# Side-chain changes in a minibinder for a 2OG-Fe(II) oxygenase

The starting design was a 93-residue minibinder modelled against a 2OG-Fe(II) oxygenase from Bacteroidota, possibly a single domain of that protein.

Target sequence: MIKGVRNNERVLYKDQAYATFIWERLKNFAPEGKDSRNASGVNELFRFYKYSTGQRFKMHKDGSFERNRFEASQYTFMIYLNEAYTGGETIFASGEVIRPETGTALVFHHPLRHEGSMLTAGVKYVLRTDIMYK

Starting design: DEAKERFKREMEKLLESIFDLADDDDDDYDDDFDEDDFDDFFDDAIDLFNKFFNNDSSSSSGPNLILIRFNKSTLLPLFIFAIKAVKYLRKNQ

Folding the sequences together gives this model.
Amino acid sequence: MIKGVRNNERVLYKDQAYATFIWERLKNFAPEGKDSRNASGVNELFRFYKYSTGQRFKMHKDGSFERNRFEASQYTFMIYLNEAYTGGETIFASGEVIRPETGTALVFHHPLRHEGSMLTAGVKYVLRTDIMYK
Amino acid sequence: DEAKERFKREMEKLLESIFDLADDDDDDYDDDFDEDDFDDFFDDAIDLFNKFFNNDSSSSSGPNLILIRFNKSTLLPLFIFAIKAVKYLRKNQ
């Protein structure tokens, strides 16, 4: 198999029931939207990510998911699915370092620059989606 | 704690299956999933997770960044979600 950026490290899965479940837990924590929009739900399109030893995710910003001209995401929702590995911290350009723990979630504004540090042992799995605003 | 460690082991098996199935590998049909084993594990996990249902917390680490530590009551739905993903991928192989 030829290792590509998208195919070997990412699996997409749509699940509205789980998006609703997450939204019911998140809605009291959800940040106010930029430009006076309100948080309206969780994107039902989930992304599983896999990182193998030797892989990293270079410093970057996340993109917005635009459902239509009235509804788009502004915040990333991410859950660490496992923790039995070395390395793989999420490091924000502002200096915050998040050590992964199974079941811990991050919510952050899409433009906040961050990276995943190199894995030196093990395999890292993450689930990602978005908080939608309208 | 025993339920949490069993959760971690079974979750990693499901995640490995998700990525193996997405790689279109047809020879993995019997390697990591047993419906009878799962039903027993699921029943035990529900009992353990119900005891910890009201222990969520959150913290903020600066503007635009929120850290949420989900408790054991949110881990079971995550596990069910992973199982649904595996079943979906198997059906669409």

The binder's first and third helices lay against a largely hydrophobic surface around the target's Val11, Tyr13, Phe48 and Leu81. Its second strand formed backbone hydrogen bonds with the target's Ala105 and Val107, while its Lys8 and Lys84 made salt bridges with the target's Glu83 and Asp15, respectively.

All structures and binding outcomes here were computed, and none was measured experimentally. Each round mutated the working design, the best obtained up to that point. Mutated positions always belong to the binder.

## 1. Phe81 to Tyr

Phe81, in the third helix, sat among the target's Tyr13, Asp15, Tyr18, Phe46, Phe48 and Leu127. With Tyr in its place, predicted binding dropped sharply, and the mutation was discarded. The variant could not be placed reliably on the target. Tyrosine adds only a hydroxyl, so this mostly nonpolar pocket probably lacked the room or a hydrogen-bond partner for it.

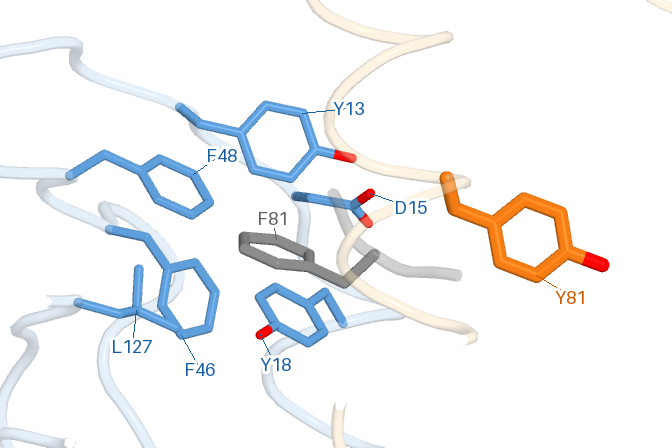
Phe81 to Tyr, with the old side chain in gray, the new one in orange and target residues, including Tyr13, Phe46 and Phe48, in blue. Dashes in these pictures mark polar contacts in a single prediction; the text follows the consensus of the predictions, so the two can differ.

## 2. Arg69 to Ser and Ala85 to Met

Arg69, on the second strand, grazed the target's Glu101 and Thr104, and Ala85, in the third helix, rested on its Tyr13 and Phe48. The variant was predicted to bind less tightly than the working design and was set aside. Ser69 only brushed the target's Gly103, and Met85 found no new partners, while the binder's Leu78 lost the target's Tyr18. Methionine may have crowded the helix, but the loss of arginine could also have been responsible.

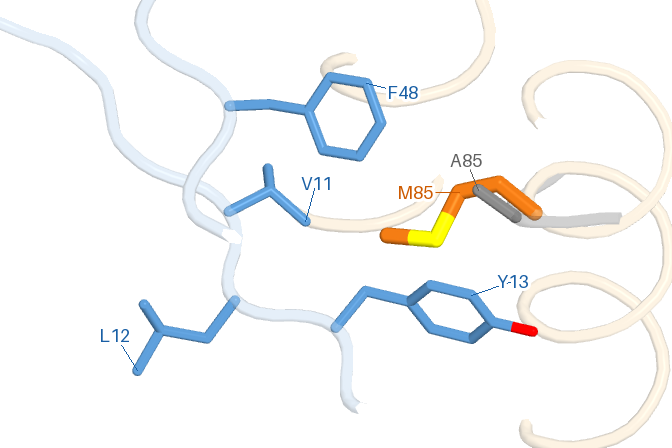
Ala85 to Met beside the target's Val11, Leu12, Tyr13 and Phe48.

## 3. Phe7 to Thr and Tyr88 to Trp

Phe7, in the first helix, lightly touched the target's Thr102, and Tyr88, in the third, lay against its Tyr13. Together the mutations lowered predicted affinity, and neither was kept. Thr7 made no lasting contact, and the larger ring of Trp88 still reached only the target's Tyr13. These small differences did not reveal which mutation was costly.

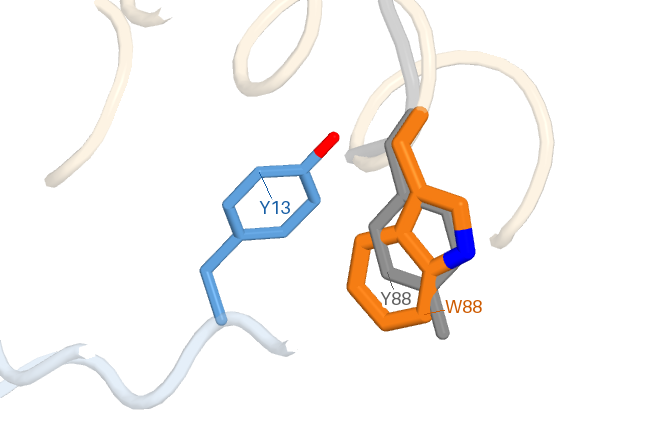
Tyr88 to Trp next to the target's Tyr13.

## 4. Glu12 to Tyr and Phe19 to Ile

In the first helix, Glu12 hydrogen-bonded to the target's Asn82, and Phe19 covered its Glu9 to Val11, Phe48 to Lys50, and Tyr125. The effect on computed binding was strongly negative, so the starting design stood. No dependable binding arrangement emerged. Losing either the hydrogen bond or the broad aromatic face could have contributed.

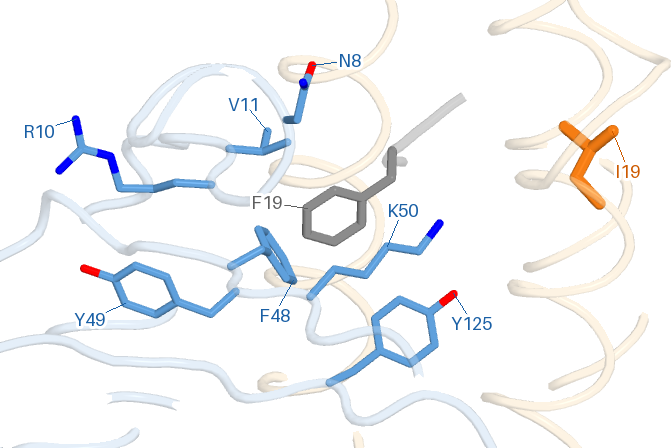
Phe19 to Ile, laid onto the earlier design's pose, near the target's Val11, Phe48, Lys50 and Tyr125.

## 5. Ile18 to Arg and Asn64 to Ile

Ile18, in the first helix, packed against the target's Val11 and Phe48. Asn64, in a loop, hydrogen-bonded to the target's Lys34 and the backbone of its His109. After these mutations, predicted affinity was far lower, and both were dropped. The binder's position became uncertain. The pair put a charge on a hydrophobic patch and removed a polar side chain from a polar contact, either of which might have been damaging.

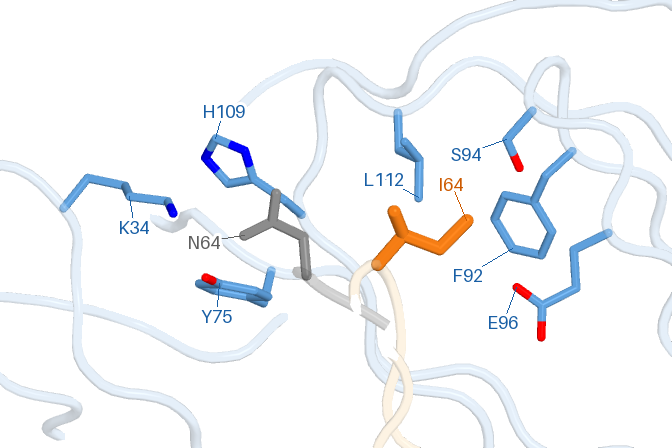
Asn64 to Ile among target residues including Lys34, His109 and Leu112.

## 6. Ile68 to Leu and Phe81 to Thr

Ile68, on the second strand, made a backbone hydrogen bond with the target's Ala105, and Phe81 filled the aromatic pocket of round 1. Modelled binding fell steeply, and the pair was rejected. The complex was too uncertain to interpret. Threonine would probably have left much of the pocket empty, although a contribution from Leu68 could not be excluded.

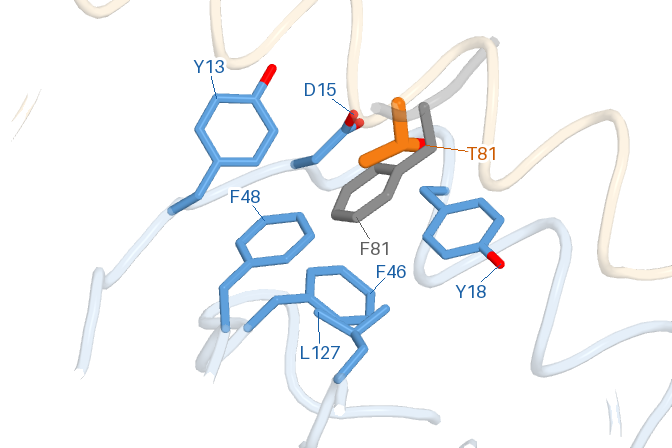
Phe81 to Thr beside the target's Tyr13, Tyr18, Phe46, Phe48 and Leu127.

## 7. Ser59 to Val

Ser59, on the first strand, had no persistent contact with the target. The Val variant was predicted to bind more tightly and became the working design. Val59 made no regular contact at this stage either, but the binder's Phe70 gained packing on the target's Gly103, while its Asn64 lost the hydrogen bond to the target's Lys34. Valine favors strand conformations, so it may have helped indirectly by steadying the binder.

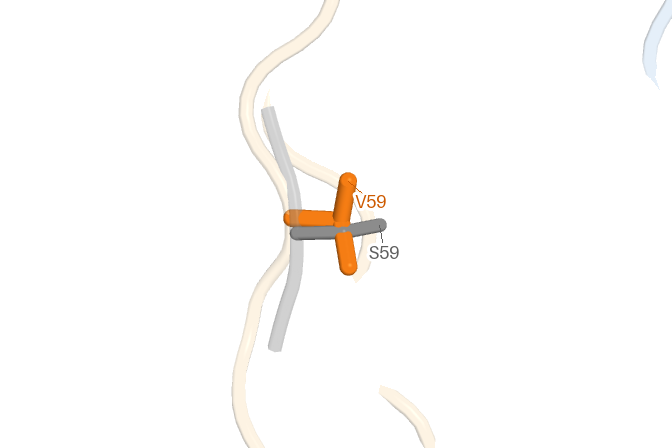
Ser59 to Val, with no target residue close enough to be drawn.

## 8. Phe19 to Met

Phe19 spread from the first helix across the target strands bearing Val11, Phe48 and Tyr125. Replacing it with Met greatly lowered predicted affinity, and Phe was retained. Met19 kept most of the old partners but lost the target's Phe48 and Tyr49, although the binder's Leu65 picked up packing on the target's Glu96. A flexible hydrophobic chain was apparently a poor substitute for a flat ring.

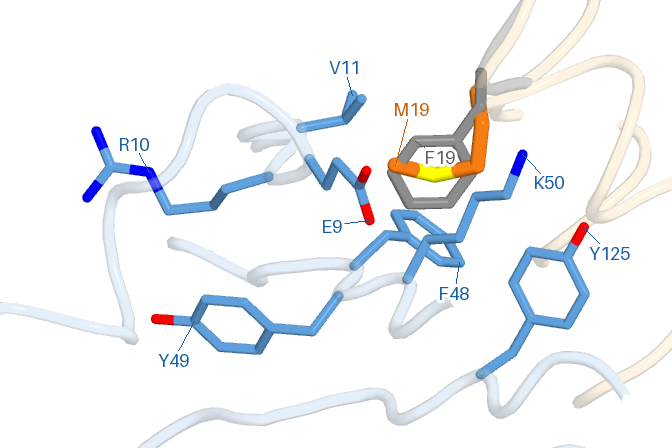
Phe19 to Met near the target's Val11, Phe48, Tyr49 and Tyr125.

## 9. Ile18 to Trp

Ile18 occupied the hydrophobic patch formed by the target's Val11 and Phe48. The predicted effect of Trp on binding was strongly negative, and it was not adopted. No credible placement of the binder was found. Both Trp and the Arg of round 5 are much larger than isoleucine, suggesting that space here was limited.

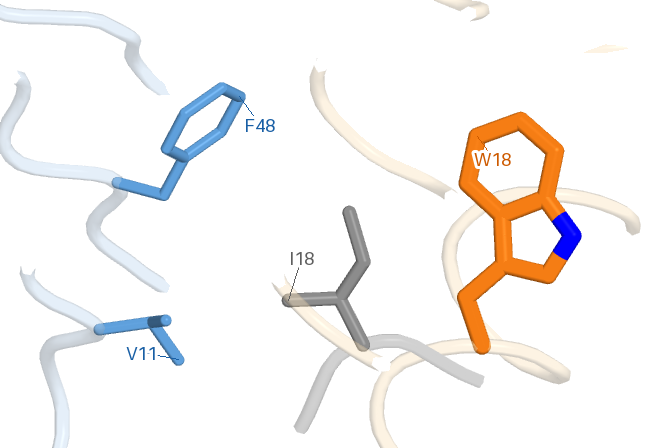
Ile18 to Trp beside the target's Val11 and Phe48.

## 10. Lys84 to Pro

Lys84, in the third helix, formed a salt bridge with the target's Asp15. After mutation to Pro, computed affinity was lower, so Lys stayed. The binder shifted, setting Pro84 against the target's Tyr13, Tyr18 and Phe48. The binder's Phe49 and Asn50 reached the target's Arg25, but its Asp23 approached the like-charged target Glu9, and its Phe70, Pro77 and Leu78 each lost packing. Proline removed the charge pair and probably distorted the helix as well.

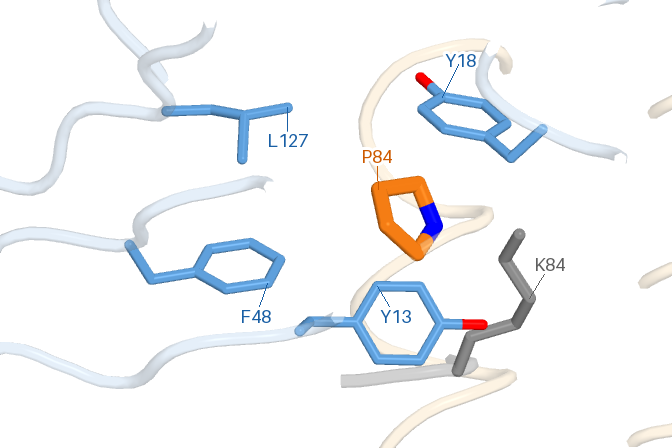
Lys84 to Pro, with the old binder laid onto the new pose, near the target's Tyr13, Tyr18 and Phe48.

## 11. Pro77 to Gln

Pro77, in the third helix, rested on the target's Phe21. Given Gln here, predicted binding dropped, and the mutation was abandoned. Gln77 still touched that ring, and the binder's Leu75 gained the target's Gly103, but its Phe70 lost the target's Ile79 and Gly103, including a backbone hydrogen bond. The rigid proline may have helped position the preceding loop.

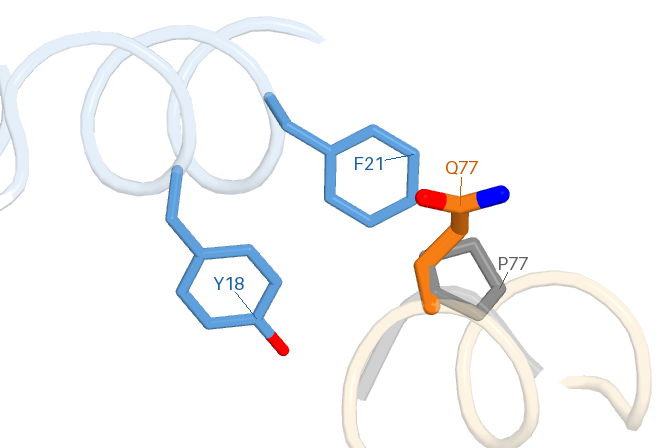
Pro77 to Gln beside the target's Tyr18 and Phe21.

## 12. Thr74 to Ile and Leu89 to Ala

At opposite ends of the third helix, Thr74 packed on the target's Phe21 and Leu89 skimmed its Val11. The variant was expected to bind far less tightly and was not carried forward. Ile74 kept the same partner, Ala89 fell out of contact, and the binder's Phe70 lost packing on the target's Ile79 and Gly103. That loop may again have been disturbed, but the two mutations could not be separated.

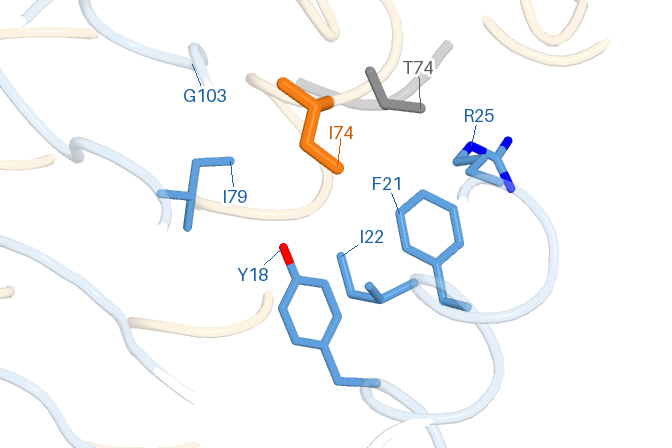
Thr74 to Ile among target residues including Phe21, Arg25 and Ile79.

## 13. Leu78 to Val

Leu78 reached from the third helix to the target's Tyr18, Ile79 and Leu81. Valine cut predicted affinity severely and was discarded. The variant settled into no trustworthy position. Being shorter and less suited to helices, valine probably failed to fill this hydrophobic recess.

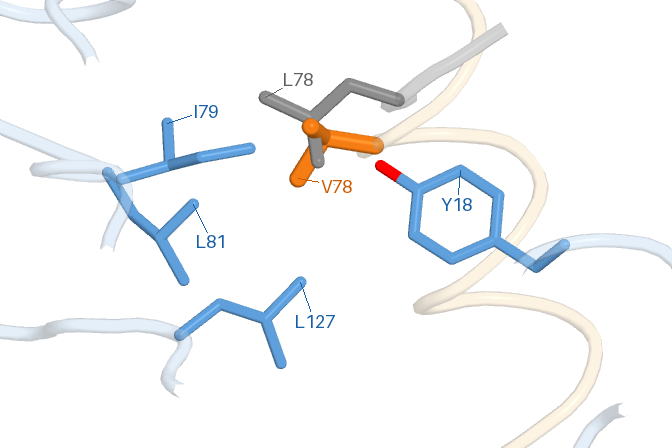
Leu78 to Val near the target's Tyr18, Ile79, Leu81 and Leu127.

## 14. Ser58 to Lys

Ser58, on the first strand, had originally touched the target's Phe29 but had no stable partner in the working design. The effect of Lys on modelled binding was negative, and Ser remained. Lys58 also lacked a stable partner, so the contacts did not explain the decline.

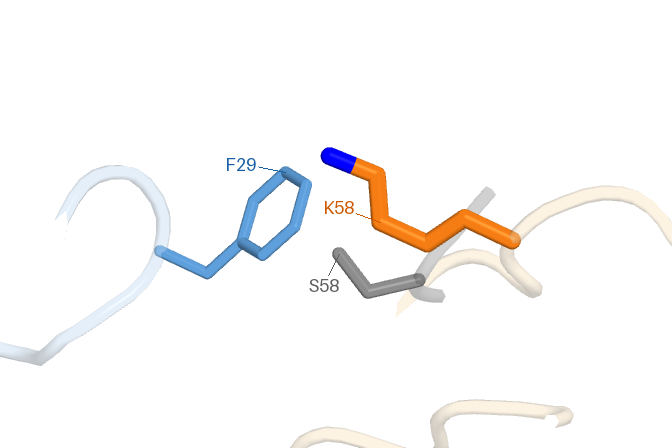
Ser58 to Lys near the target's Phe29.

## 15. Thr74 to Glu

Thr74 lay early in the third helix, against the target's Phe21. After mutation to Glu, predicted affinity was higher, and this variant became the working design. Glu74 preserved that contact and added packing and a salt bridge with the target's Arg25. Its length and charge seemed to suit a site where an aromatic ring lay beside a basic side chain.

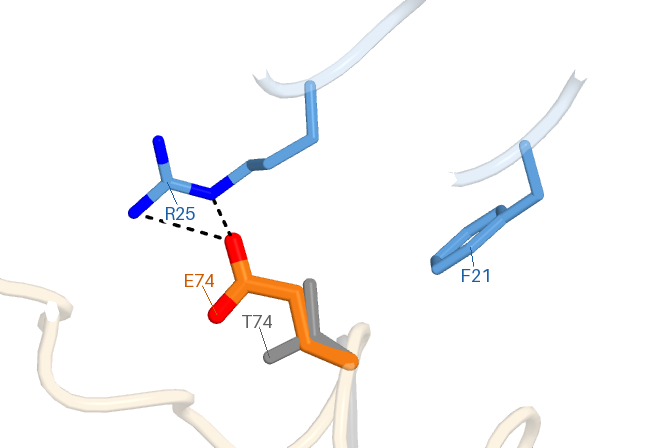
Thr74 to Glu beside the target's Phe21 and Arg25.

## 16. Leu15 to Phe and Phe70 to Glu

Leu15, in the first helix, packed on the target's Phe48, Leu81 and Tyr125. The loop residue Phe70 contacted the target's Ile22, Phe77 and Ile79 and made a backbone hydrogen bond with its Gly103. Predicted binding dropped heavily, and neither mutation was retained. No convincing complex was obtained. Extra bulk at position 15, a charge among hydrophobic partners at position 70, or both could have been the cause.

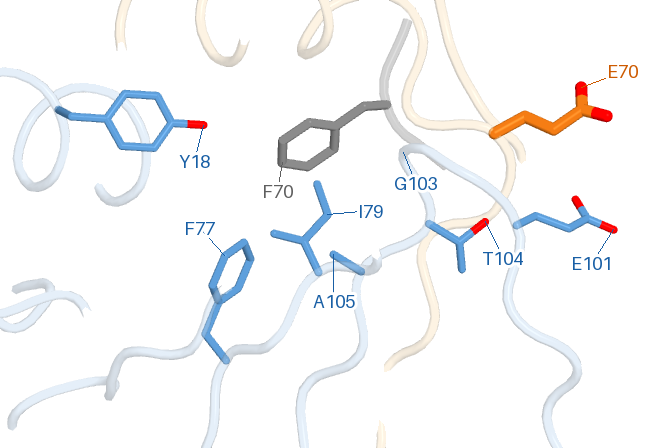
Phe70 to Glu, laid onto the earlier design's pose, near the target's Phe77, Ile79 and Gly103.

## 17. Glu74 to Pro

Glu74 packed on the target's Phe21 and paired with its Arg25. The Pro variant was predicted to bind much less tightly, so Glu was kept. Pro74 lost both partners and merely grazed the target's Gly103. The binder's Pro77 and Leu78 gained contacts, but its second strand lost packing on the target's Ile98 and Val107. The damage therefore seemed to extend beyond the salt bridge, perhaps through a change in the backbone.

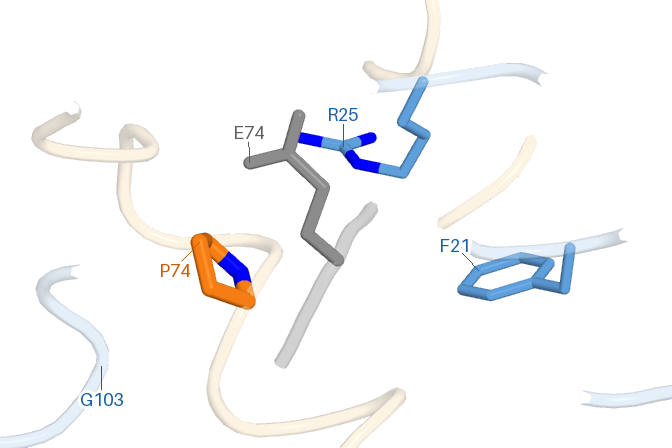
Glu74 to Pro with the target's Phe21, Arg25 and Gly103.

## 18. Leu15 to Met and Leu65 to Trp

Leu15 sat against the target's Phe48, Leu81 and Tyr125, while Leu65, on the second strand, covered its Phe92, Glu96, Ile98, Leu106 and Phe108. The pair raised predicted affinity and entered the working design. Met15 kept the same partners, and Trp65 gave up the target's Phe108 but hydrogen-bonded to its Glu96. Elsewhere, the binder's Met11, Phe70 and Leu78 gained packing, while its Ile66, Leu67 and Glu74 lost some. The indole could offer both a hydrophobic face and a hydrogen-bond donor, a plausible advantage, although neither mutation was tested alone.

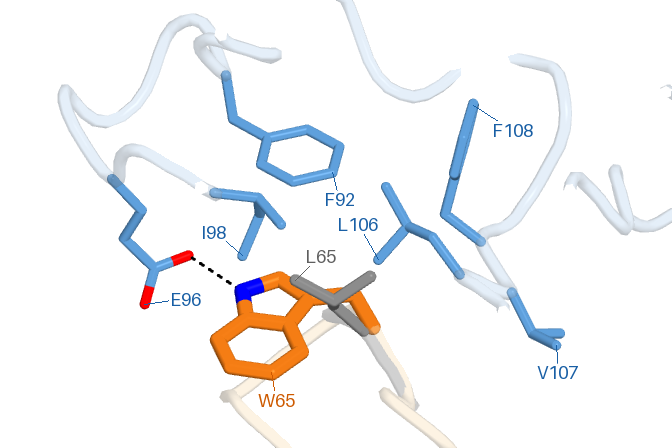
Leu65 to Trp among target residues including Phe92, Glu96, Ile98 and Leu106.

## The final design and what the predictions favor

The best design carried Leu15 to Met, Ser59 to Val, Leu65 to Trp and Thr74 to Glu. It was predicted to bind far better than the starting design, with a confidently modelled interface.

Final design: DEAKERFKREMEKLMESIFDLADDDDDDYDDDFDEDDFDDFFDDAIDLFNKFFNNDSSVSSGPNWILIRFNKSELLPLFIFAIKAVKYLRKNQ

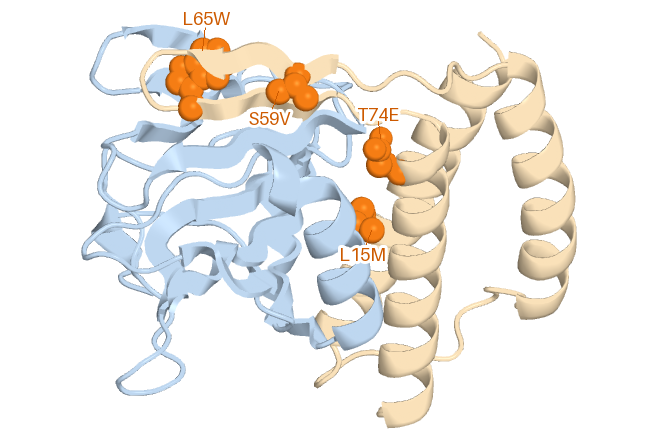
The final complex, with the target in pale blue, the binder in pale orange and side chains that differ from the start as orange spheres.

The predictions favored a closely fitted hydrophobic core around the target's Phe48. On the binder, this meant phenylalanine at positions 19 and 81, a moderately sized aliphatic residue at 18, leucine at 78, and methionine or leucine at 15. Alongside this core, the second strand paired with the target's backbone, Phe70 anchored the following loop, and Trp65 suited the mixed surface around the target's Phe92 and Glu96.

At the margins, the models favored Pro77 against the target's Phe21, Lys84 opposite its Asp15, and the strand-forming Val59, which finally rested on its Phe29. Glutamate was preferred at position 74, although its salt bridge with the target's Arg25 was not among the final design's main contacts.

The changes to avoid, on these predictions, were a hydroxyl on Phe81, loss of the ring at 19, extra bulk at 18, a shorter side chain at 78, and proline at 74 or 84.